# Tuning a nanobody against a bacterial excisionase

The starting design was a 126-residue nanobody, modelled against a loop and neighbouring helices of a bacterial excisionase. All structures and binding effects here were predicted by computation, and none was measured.

Target: MLEWVTIQKLAGESGYTVAALRAKISRGDFIEGYHWRKSRDGRVQFKIEAYNEWVSGERLELKSVATA

Starting nanobody: QVQLQESGGGLVQAGGSLRLSCAASGNTSSIVAVGWYRQAPGKERELVASITSEGVTNYADSVKGRFTISRDNAKNTVYLQMNSLKPEDTAVYYCAAFPRLPSRLNPGRKVTYRYWGQGTQVTVSS

Predicted starting complex, target first:
């Protein structure tokens, strides 16, 4: 399993658009140096495990909000 | 559990400087990143700057060259040095800490996505 993937690959696998993922970066949902980085050629890459951690937190937060 | 306390906000004239502090207490060893965010009236909250536990920093384009984020591990405090302040920097500034999250879901478990401070007001007059 790859450790890092391009934002395009992540969009294809996750179902988010590239634009949606970039918006989440701008809002600070994903932190440079933990969730994503720029490669030497300037491409945005995501750490798969960190993305999955974020997915994990979002699902549990949504469930918590519903029960409030 | 992590508690965050912001300080250092206030009123300053354009061109001035302020230094914000974000002091963390509690289980601070689980924090992998800290971000400074701001929210002006009628606008969405935006990321201003962030720093990881490994020291990787990032800045919003609107503050690059003017703001510097730094960390003092001994004090569990993250700073935001804000220079050359402009009226458009006026906002409530929040710090947030990102804990390491579990790698798998446990049914019914609550997960704290980010720990937030209460915010500190920064007002830049023309």
């Amino acid at each position: 399993m790859l450790e890092w993937v391009t934002i395009q690959k992540l969009a294809g696998e996750s179902g988010y658009t590239v634009a949606a993922l970039r918006a989440k970066i701008s809002r600070g949902d994903f932190i440079e140096g933990y969730h994503w980085r720029k490669s030497r050629d300037g491409r945005v890459q995501f750490k798969i495990e960190a993305y999955n951690e974020w997915v994990s937190g979002e699902r549990l937060e949504l469930k918590s909000v519903a029960t409030a | 559990q992590v508690q965050l306390q912001e300080s250092g906000g206030g009123l300053v004239q354009a061109g001035g400087s302020l230094r914000l502090s974000c002091a963390a207490s509690g289980n601070t060893s689980s924090i992998v990143a800290v971000g400074w965010y701001r929210q002006a009236p009628g606008k969405e909250r935006e990321l201003v700057a962030s720093i990881t536990s490994e020291g990787v920093t990032n800045y919003a384009d609107s503050v690059k060259g003017r703001f510097t984020i730094s960390r003092d591990n001994a004090k569990n405090t993250v700073y935001l040095q804000m220079n050359s302040l402009k009226p458009e920097d006026t906002a409530v500034y929040y710090c947030a800490a990102f804990p390491r999250l579990p790698s798998r879901l446990n049914p019914g478990r609550k997960v704290t996505y980010r720990y937030w401070g209460q915010g500190t007001q920064v007002t830049v007059s023309s």

Numbering runs sequentially along each chain, without an antibody scheme.

The nanobody gathered around the target's Gly28 to His35 loop. Its Ala33, Ser50 and Phe98 surrounded target Ile31, while its Tyr37 and Arg114 hydrogen-bonded to the backbone of target Gly28. Its third binding loop, CDR3, also reached the target helix around Glu53.

## Trial 1: Positions 32 and 50

The first mutations were valine 32 to leucine and serine 50 to lysine, at residues touching target Tyr34 and Ile31, respectively. The pair was predicted to impair binding severely. No reliable pose emerged, perhaps because charged lysine suited the hydrophobic Ile31 poorly.

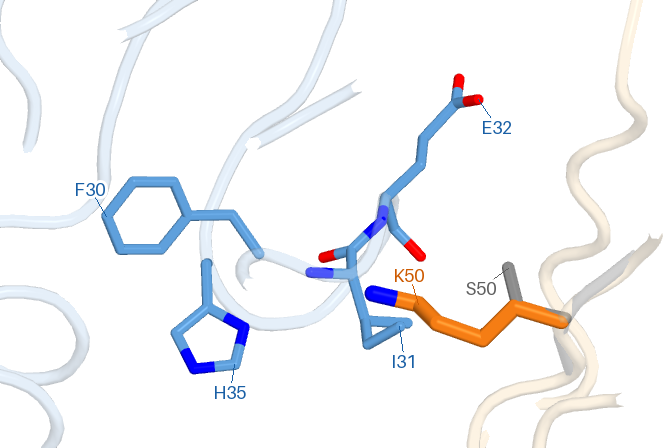
Serine 50 to lysine, overlaid on the earlier pose, with the old side chain gray, the new orange, and target Phe30, Ile31, Glu32 and His35 blue. Dashes in these pictures mark polar contacts in a single prediction; the description keeps to bonds found in a majority of the models.

## Trial 2: Positions 32 and 108

Valine 32 to tyrosine altered the same contact with target Tyr34, while glycine 108 to tyrosine changed a residue with no steady partner. Predicted binding was greatly impaired. The added bulk may have been hard to accommodate, but there was no dependable pose to inspect.

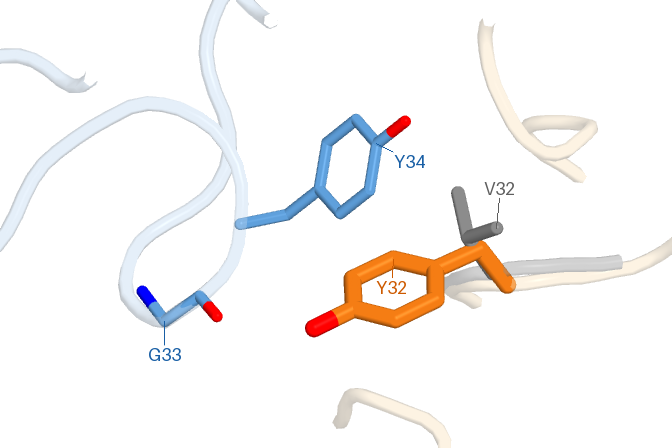
Valine 32 to tyrosine, overlaid on the earlier pose beside target Gly33 and Tyr34.

## Trial 3: Positions 98, 109 and 114

This trial combined phenylalanine 98 to tyrosine, arginine 109 to threonine and arginine 114 to glycine. Phe98 had touched target Ile31 and His35, Arg109 nothing consistently, and Arg114 target Gly28 and Asp29. The set was predicted to impair binding sharply, and gave no convincing pose. Losing Arg114's salt bridge to Asp29 plausibly contributed.

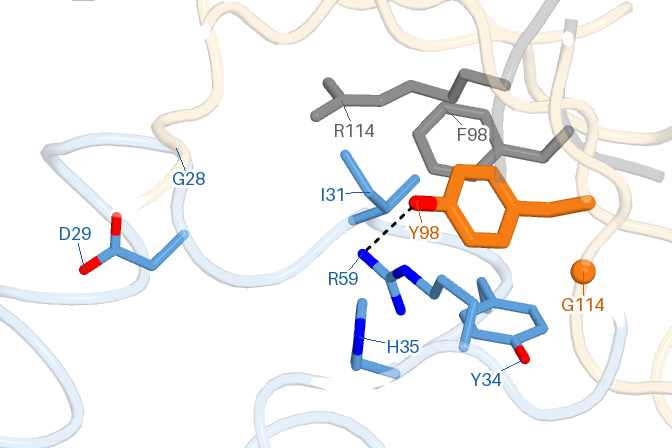
Phenylalanine 98 to tyrosine and arginine 114 to glycine, near target Gly28, Asp29, Ile31 and His35.

## Trial 4: Position 99

Proline 99 to valine changed a CDR3 residue without steady target contact. It was predicted to improve binding, and the variant became the current lead. Val99 found no partner either, but neighbouring Arg100 gained salt bridges to target Glu49 and Glu53, while the binder's Leu101, Leu105 and Tyr113 lost earlier contacts. Removing proline's backbone constraint may have let the loop resettle.

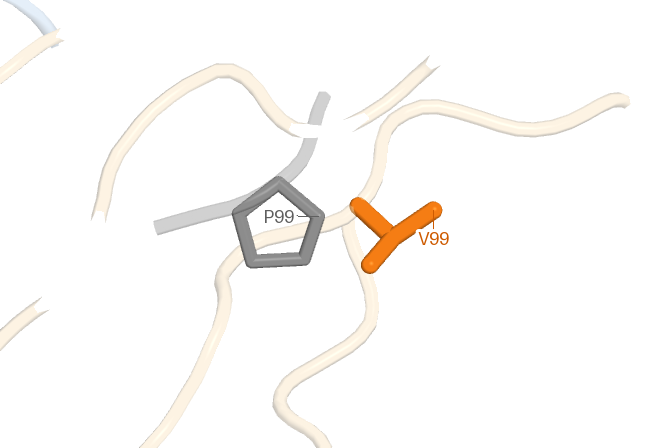
Proline 99 to valine, with no target residue close enough to draw.

## Trial 5: Positions 50, 52 and 98

Serine 50 to proline, threonine 52 to valine and phenylalanine 98 to leucine changed residues covering target Ile31, Gly33 and His35. Together they greatly impaired modelled binding. Pro50 and Val52 kept their partners, but Leu98 moved to target Tyr34, suggesting poorer coverage of Ile31 and His35.

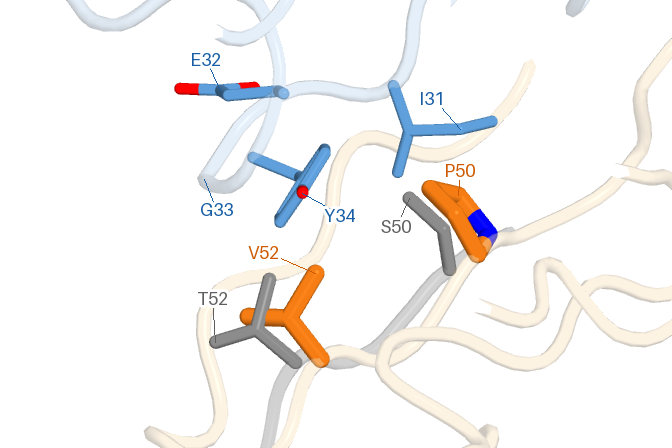
Threonine 52 to valine and serine 50 to proline, along target Ile31 to Tyr34.

## Trial 6: Positions 33 and 112

Next came alanine 33 to isoleucine and threonine 112 to tryptophan. Ala33 had rested on target Ile31, and Thr112 had hydrogen-bonded to target Glu53. Binding was predicted to be heavily impaired. No trustworthy pose remained, and either larger side chain could have crowded the interface.

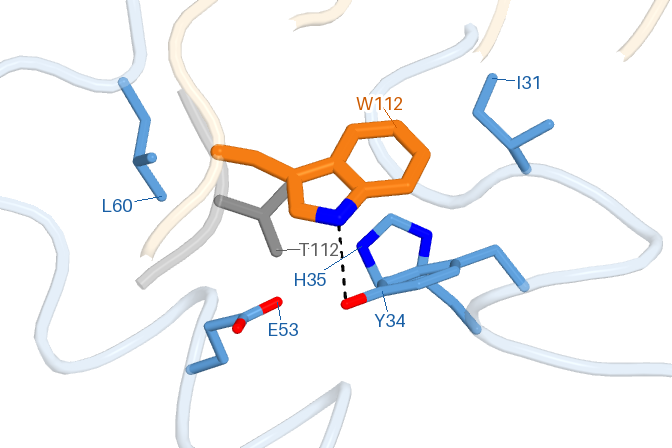
Threonine 112 to tryptophan, near target Tyr34, His35 and Glu53.

## Trial 7: Positions 56 and 105

Valine 56 to glutamate accompanied leucine 105 to arginine. Val56 had lain against target Glu32 and Gly33, and Leu105 against target Glu58. Predicted binding was essentially unchanged, so neither was kept. Glu56 formed a salt bridge with target Arg37 but sat near the negative Glu32, effects that may have cancelled. Arg105 only grazed Glu58.

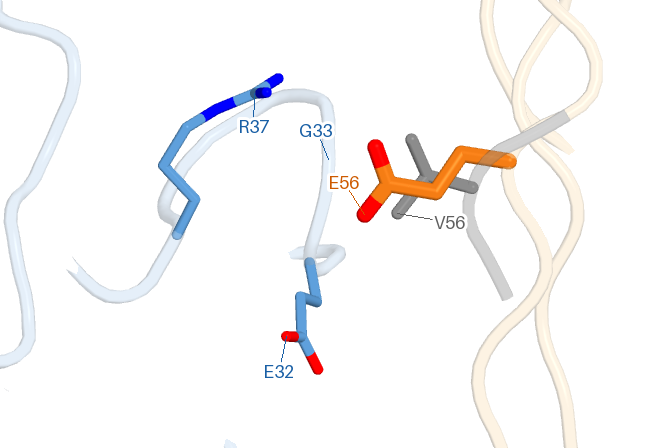
Valine 56 to glutamate, with target Glu32, Gly33 and Arg37.

## Trial 8: Positions 98, 111 and 113

The mutations were phenylalanine 98 to glutamine, valine 111 to isoleucine and tyrosine 113 to serine. Phe98 had covered target Ile31 and His35, while the other two contacted the target between Ser56 and Leu62. Computed binding hardly moved, and the current lead stayed. Gln98 still reached Ile31, and Ile111 met target Ser56 and Gly57, possibly cushioning Ser113's reduced contact.

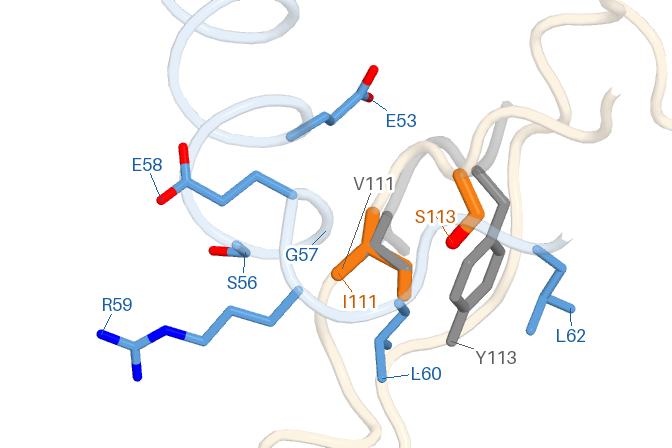
Valine 111 to isoleucine and tyrosine 113 to serine, near target Ser56, Gly57 and Leu60.

## Trial 9: Positions 52 and 103

Threonine 52 to asparagine was paired with serine 103 to aspartate. Thr52 had touched target Gly33, and Ser103 had hydrogen-bonded to target Glu58. The pair was predicted to impair binding. Asn52 added a hydrogen bond to Gly33's backbone, but Asp103 lost contact, perhaps repelled by Glu58.

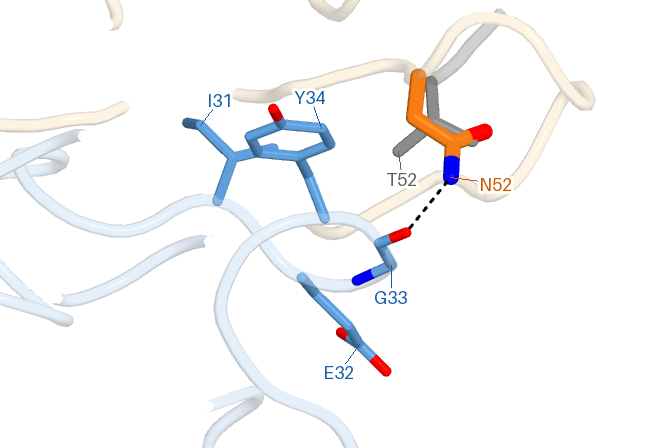
Threonine 52 to asparagine, beside target Ile31 to Tyr34.

## Trial 10: Positions 111 and 112

Valine 111 to alanine came with threonine 112 to valine. Val111 had leaned on target Ser56 and Leu60, while Thr112 hydrogen-bonded to target Glu53. Predicted binding improved, and both mutations joined the current lead. Ala111 retained Ser56, while Val112 nestled against target Tyr34 and Glu53, making a backbone-to-backbone hydrogen bond with the latter. Exchanging threonine's hydroxyl for a methyl, beside a smaller neighbour, may have allowed a closer fit.

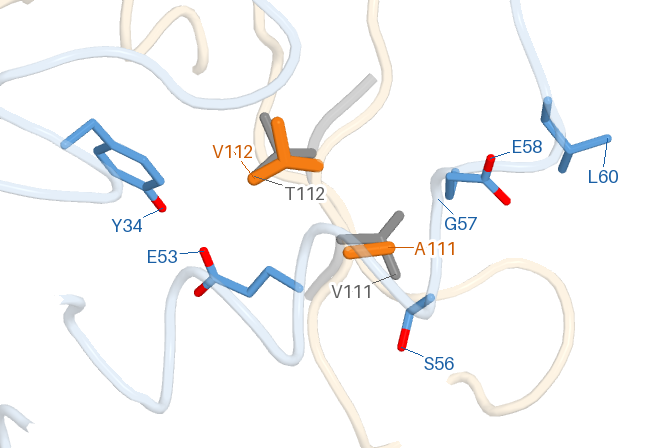
Threonine 112 to valine and valine 111 to alanine, with target Tyr34, Glu53 and Ser56.

## Trial 11: Position 113

Tyrosine 113 to valine replaced a ring lying across target Gly57, Leu60 and Leu62. This alone was predicted to impair binding severely, leaving no reliable pose. Serine had been tolerated here in trial 8, among different neighbours, so either valine's branching or a greater dependence on the ring may explain it.

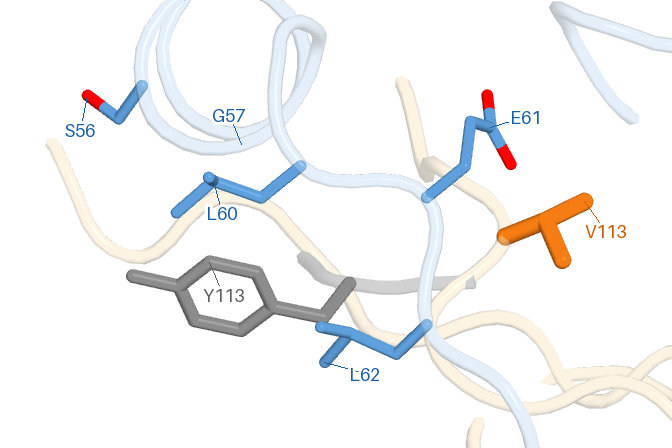
Tyrosine 113 to valine, overlaid on the earlier pose near target Gly57, Leu60 and Leu62.

## Trial 12: Position 104

Arginine 104 to proline changed a residue touching target Leu60 and Leu62. Predicted binding stayed level, and the mutation was set aside. Pro104 still met Leu60, suggesting that this nonpolar contact did not need arginine's charge.

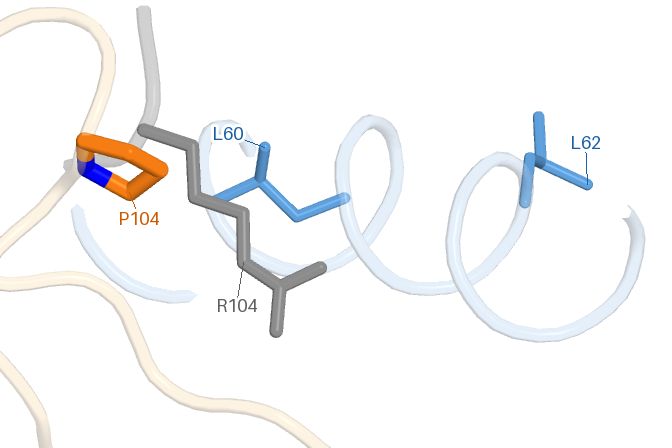
Arginine 104 to proline, beside target Leu60 and Leu62.

## Trial 13: Positions 104 and 105

Arginine 104 to proline, beside the same target leucines, returned with leucine 105 to arginine, at a position now lacking steady contact. There was little predicted effect on binding, and neither was adopted. Neither new residue held a contact, so both positions seemed peripheral.

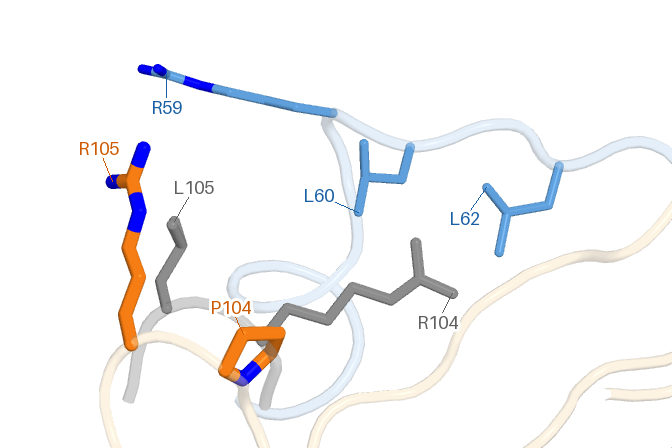
Arginine 104 to proline and leucine 105 to arginine, near target Arg59, Leu60 and Leu62.

## Trial 14: Position 101

Leucine 101 to valine shortened a side chain with no regular target partner. Modelled binding was much the same, leaving the current lead in place. Val101 also stayed clear of the target, which probably explains the indifference.

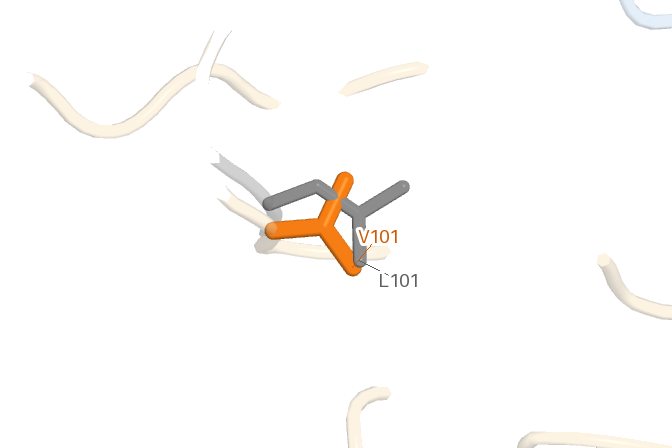
Leucine 101 to valine, with no target residue within drawing range.

## Trial 15: Position 98

Phenylalanine 98 to isoleucine removed the ring against target Ile31 and His35. The swap was predicted to impair binding. Despite contacts gained elsewhere, Ile98 merely brushed Ile31. Since the longer glutamine had maintained that packing, reach may have mattered more than hydrophobicity.

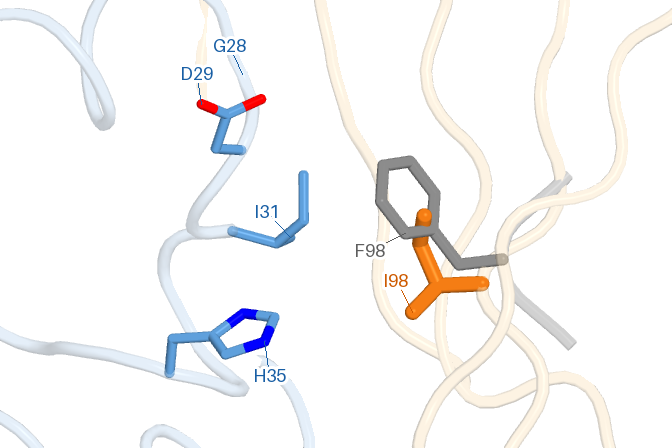
Phenylalanine 98 to isoleucine, with target Gly28, Asp29, Ile31 and His35.

## Trial 16: Positions 111 and 112

Alanine 111 to valine and valine 112 to isoleucine enlarged the residues facing target Ser56, Tyr34 and Glu53. The prediction was impaired binding. Both kept their contacts, but the binder's Tyr113 lost target Gly57, which Val111 now touched. The extra bulk may have displaced the ring.

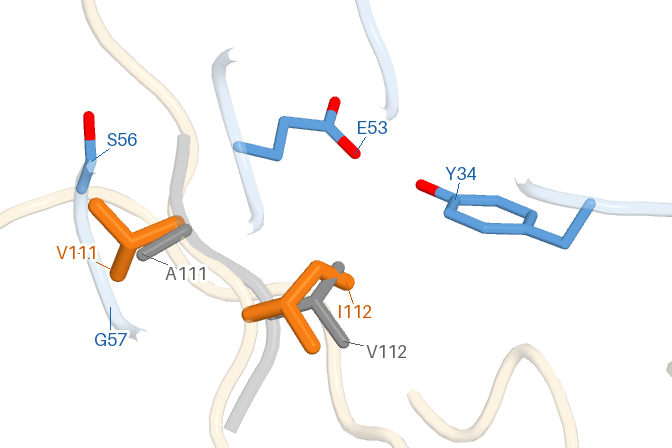
Valine 112 to isoleucine and alanine 111 to valine, near target Tyr34, Glu53, Ser56 and Gly57.

## Trial 17: Positions 101, 104 and 115

This trial joined leucine 101 to valine, arginine 104 to proline and tyrosine 115 to glutamine. Only Arg104 had steady partners, target Leu60 and Leu62. The trio was predicted to improve binding and entered the current lead.

Pro104 rested on Leu60, Val101 grazed it, and Gln115 brushed target Ser64. The binder's Tyr113 also reached Ser64, and its Arg100 hydrogen-bonded to target Tyr34. The first two mutations had been neutral separately, pointing to Gln115 or to the combination.

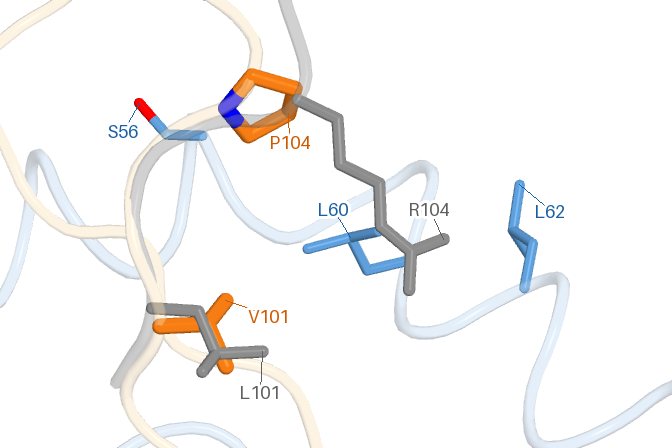
Arginine 104 to proline and leucine 101 to valine, with target Ser56, Leu60 and Leu62.

## Trial 18: Positions 50, 98 and 106

Serine 50 to isoleucine and phenylalanine 98 to serine changed two partners of target Ile31, while asparagine 106 to aspartate altered a glancing contact with target Ser56. Computed binding was greatly impaired. Ile50 held Ile31, but Ser98 scarcely reached it and the binder's Leu47 lost it, suggesting a loosened grip on the loop.

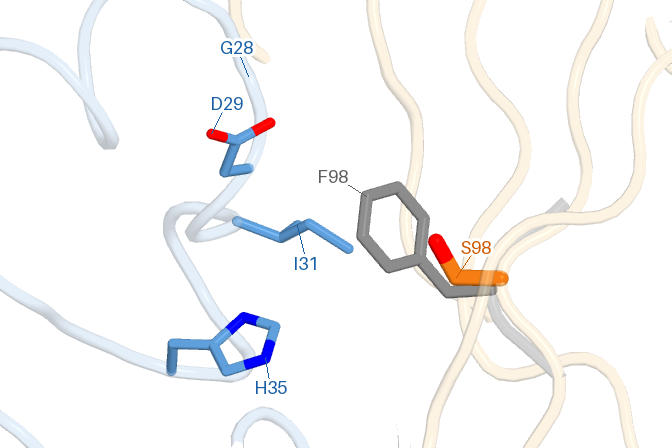
Phenylalanine 98 to serine, near target Gly28, Asp29, Ile31 and His35.

## Trial 19: Positions 56, 112 and 115

Valine 56 to glutamate, valine 112 to isoleucine and glutamine 115 to tyrosine came together. Val56 had touched target Glu32 and Gly33, Val112 target Tyr34 and Glu53, and Gln115, faintly, target Ser64. The set was predicted to impair binding sharply. Ile112 kept its contacts, but Glu56 approached Glu32 without trial 7's compensating salt bridge, and the binder's Arg114 lost its bridge to target Glu61. Both charge effects may have contributed.

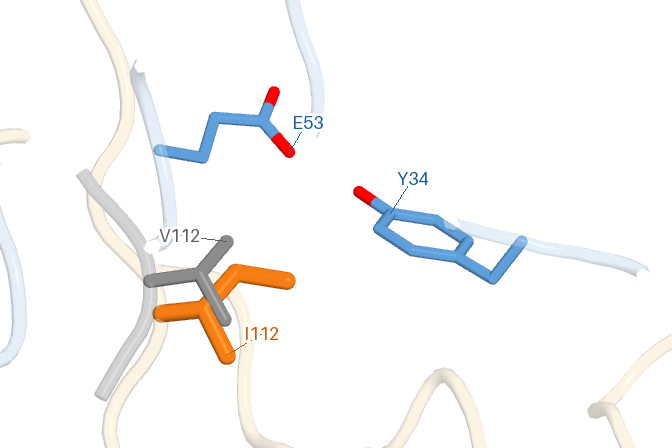
Valine 112 to isoleucine, beside target Tyr34 and Glu53.

## What this target wants

The best design came from trial 17, with predicted binding greatly improved over the start. Its new residues were Val99, Val101, Pro104, Ala111, Val112 and Gln115, all in CDR3.

Final nanobody: QVQLQESGGGLVQAGGSLRLSCAASGNTSSIVAVGWYRQAPGKERELVASITSEGVTNYADSVKGRFTISRDNAKNTVYLQMNSLKPEDTAVYYCAAFVRVPSPLNPGRKAVYRQWGQGTQVTVSS

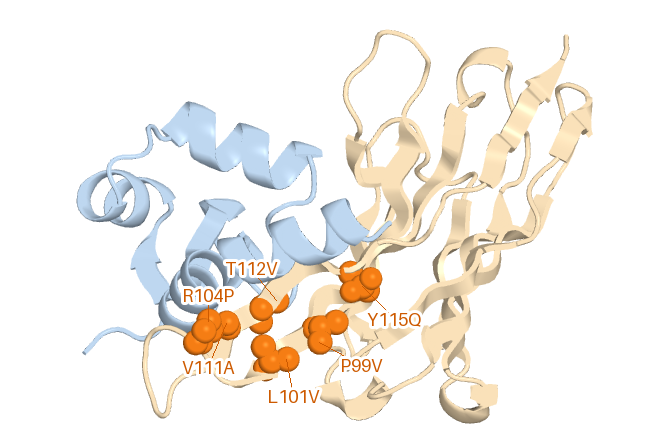
The final complex, with the target pale blue, the binder pale orange and mutated side chains as orange spheres.

The predictions favored a close grip on the target's Ile31 loop, with compact binder residues at 32, 33 and 50, although these were only changed in combinations. Binder position 98 needed enough reach to cover Ile31, as phenylalanine had. The binder's Tyr37 hydrogen-bonded to the loop's backbone, while its Arg100 paired with target Glu49 and Glu53, and its Arg114 with target Asp29 and Glu61.

Along the target's helices, the predictions favored a small Ala111, a modest hydrophobic Val112 and the broad ring of Tyr113 on the binder. They argued against enlarging 111 and 112 together, placing short branched side chains at 98 or 113 and, more tentatively, putting unpaired negative charge beside the target's glutamates.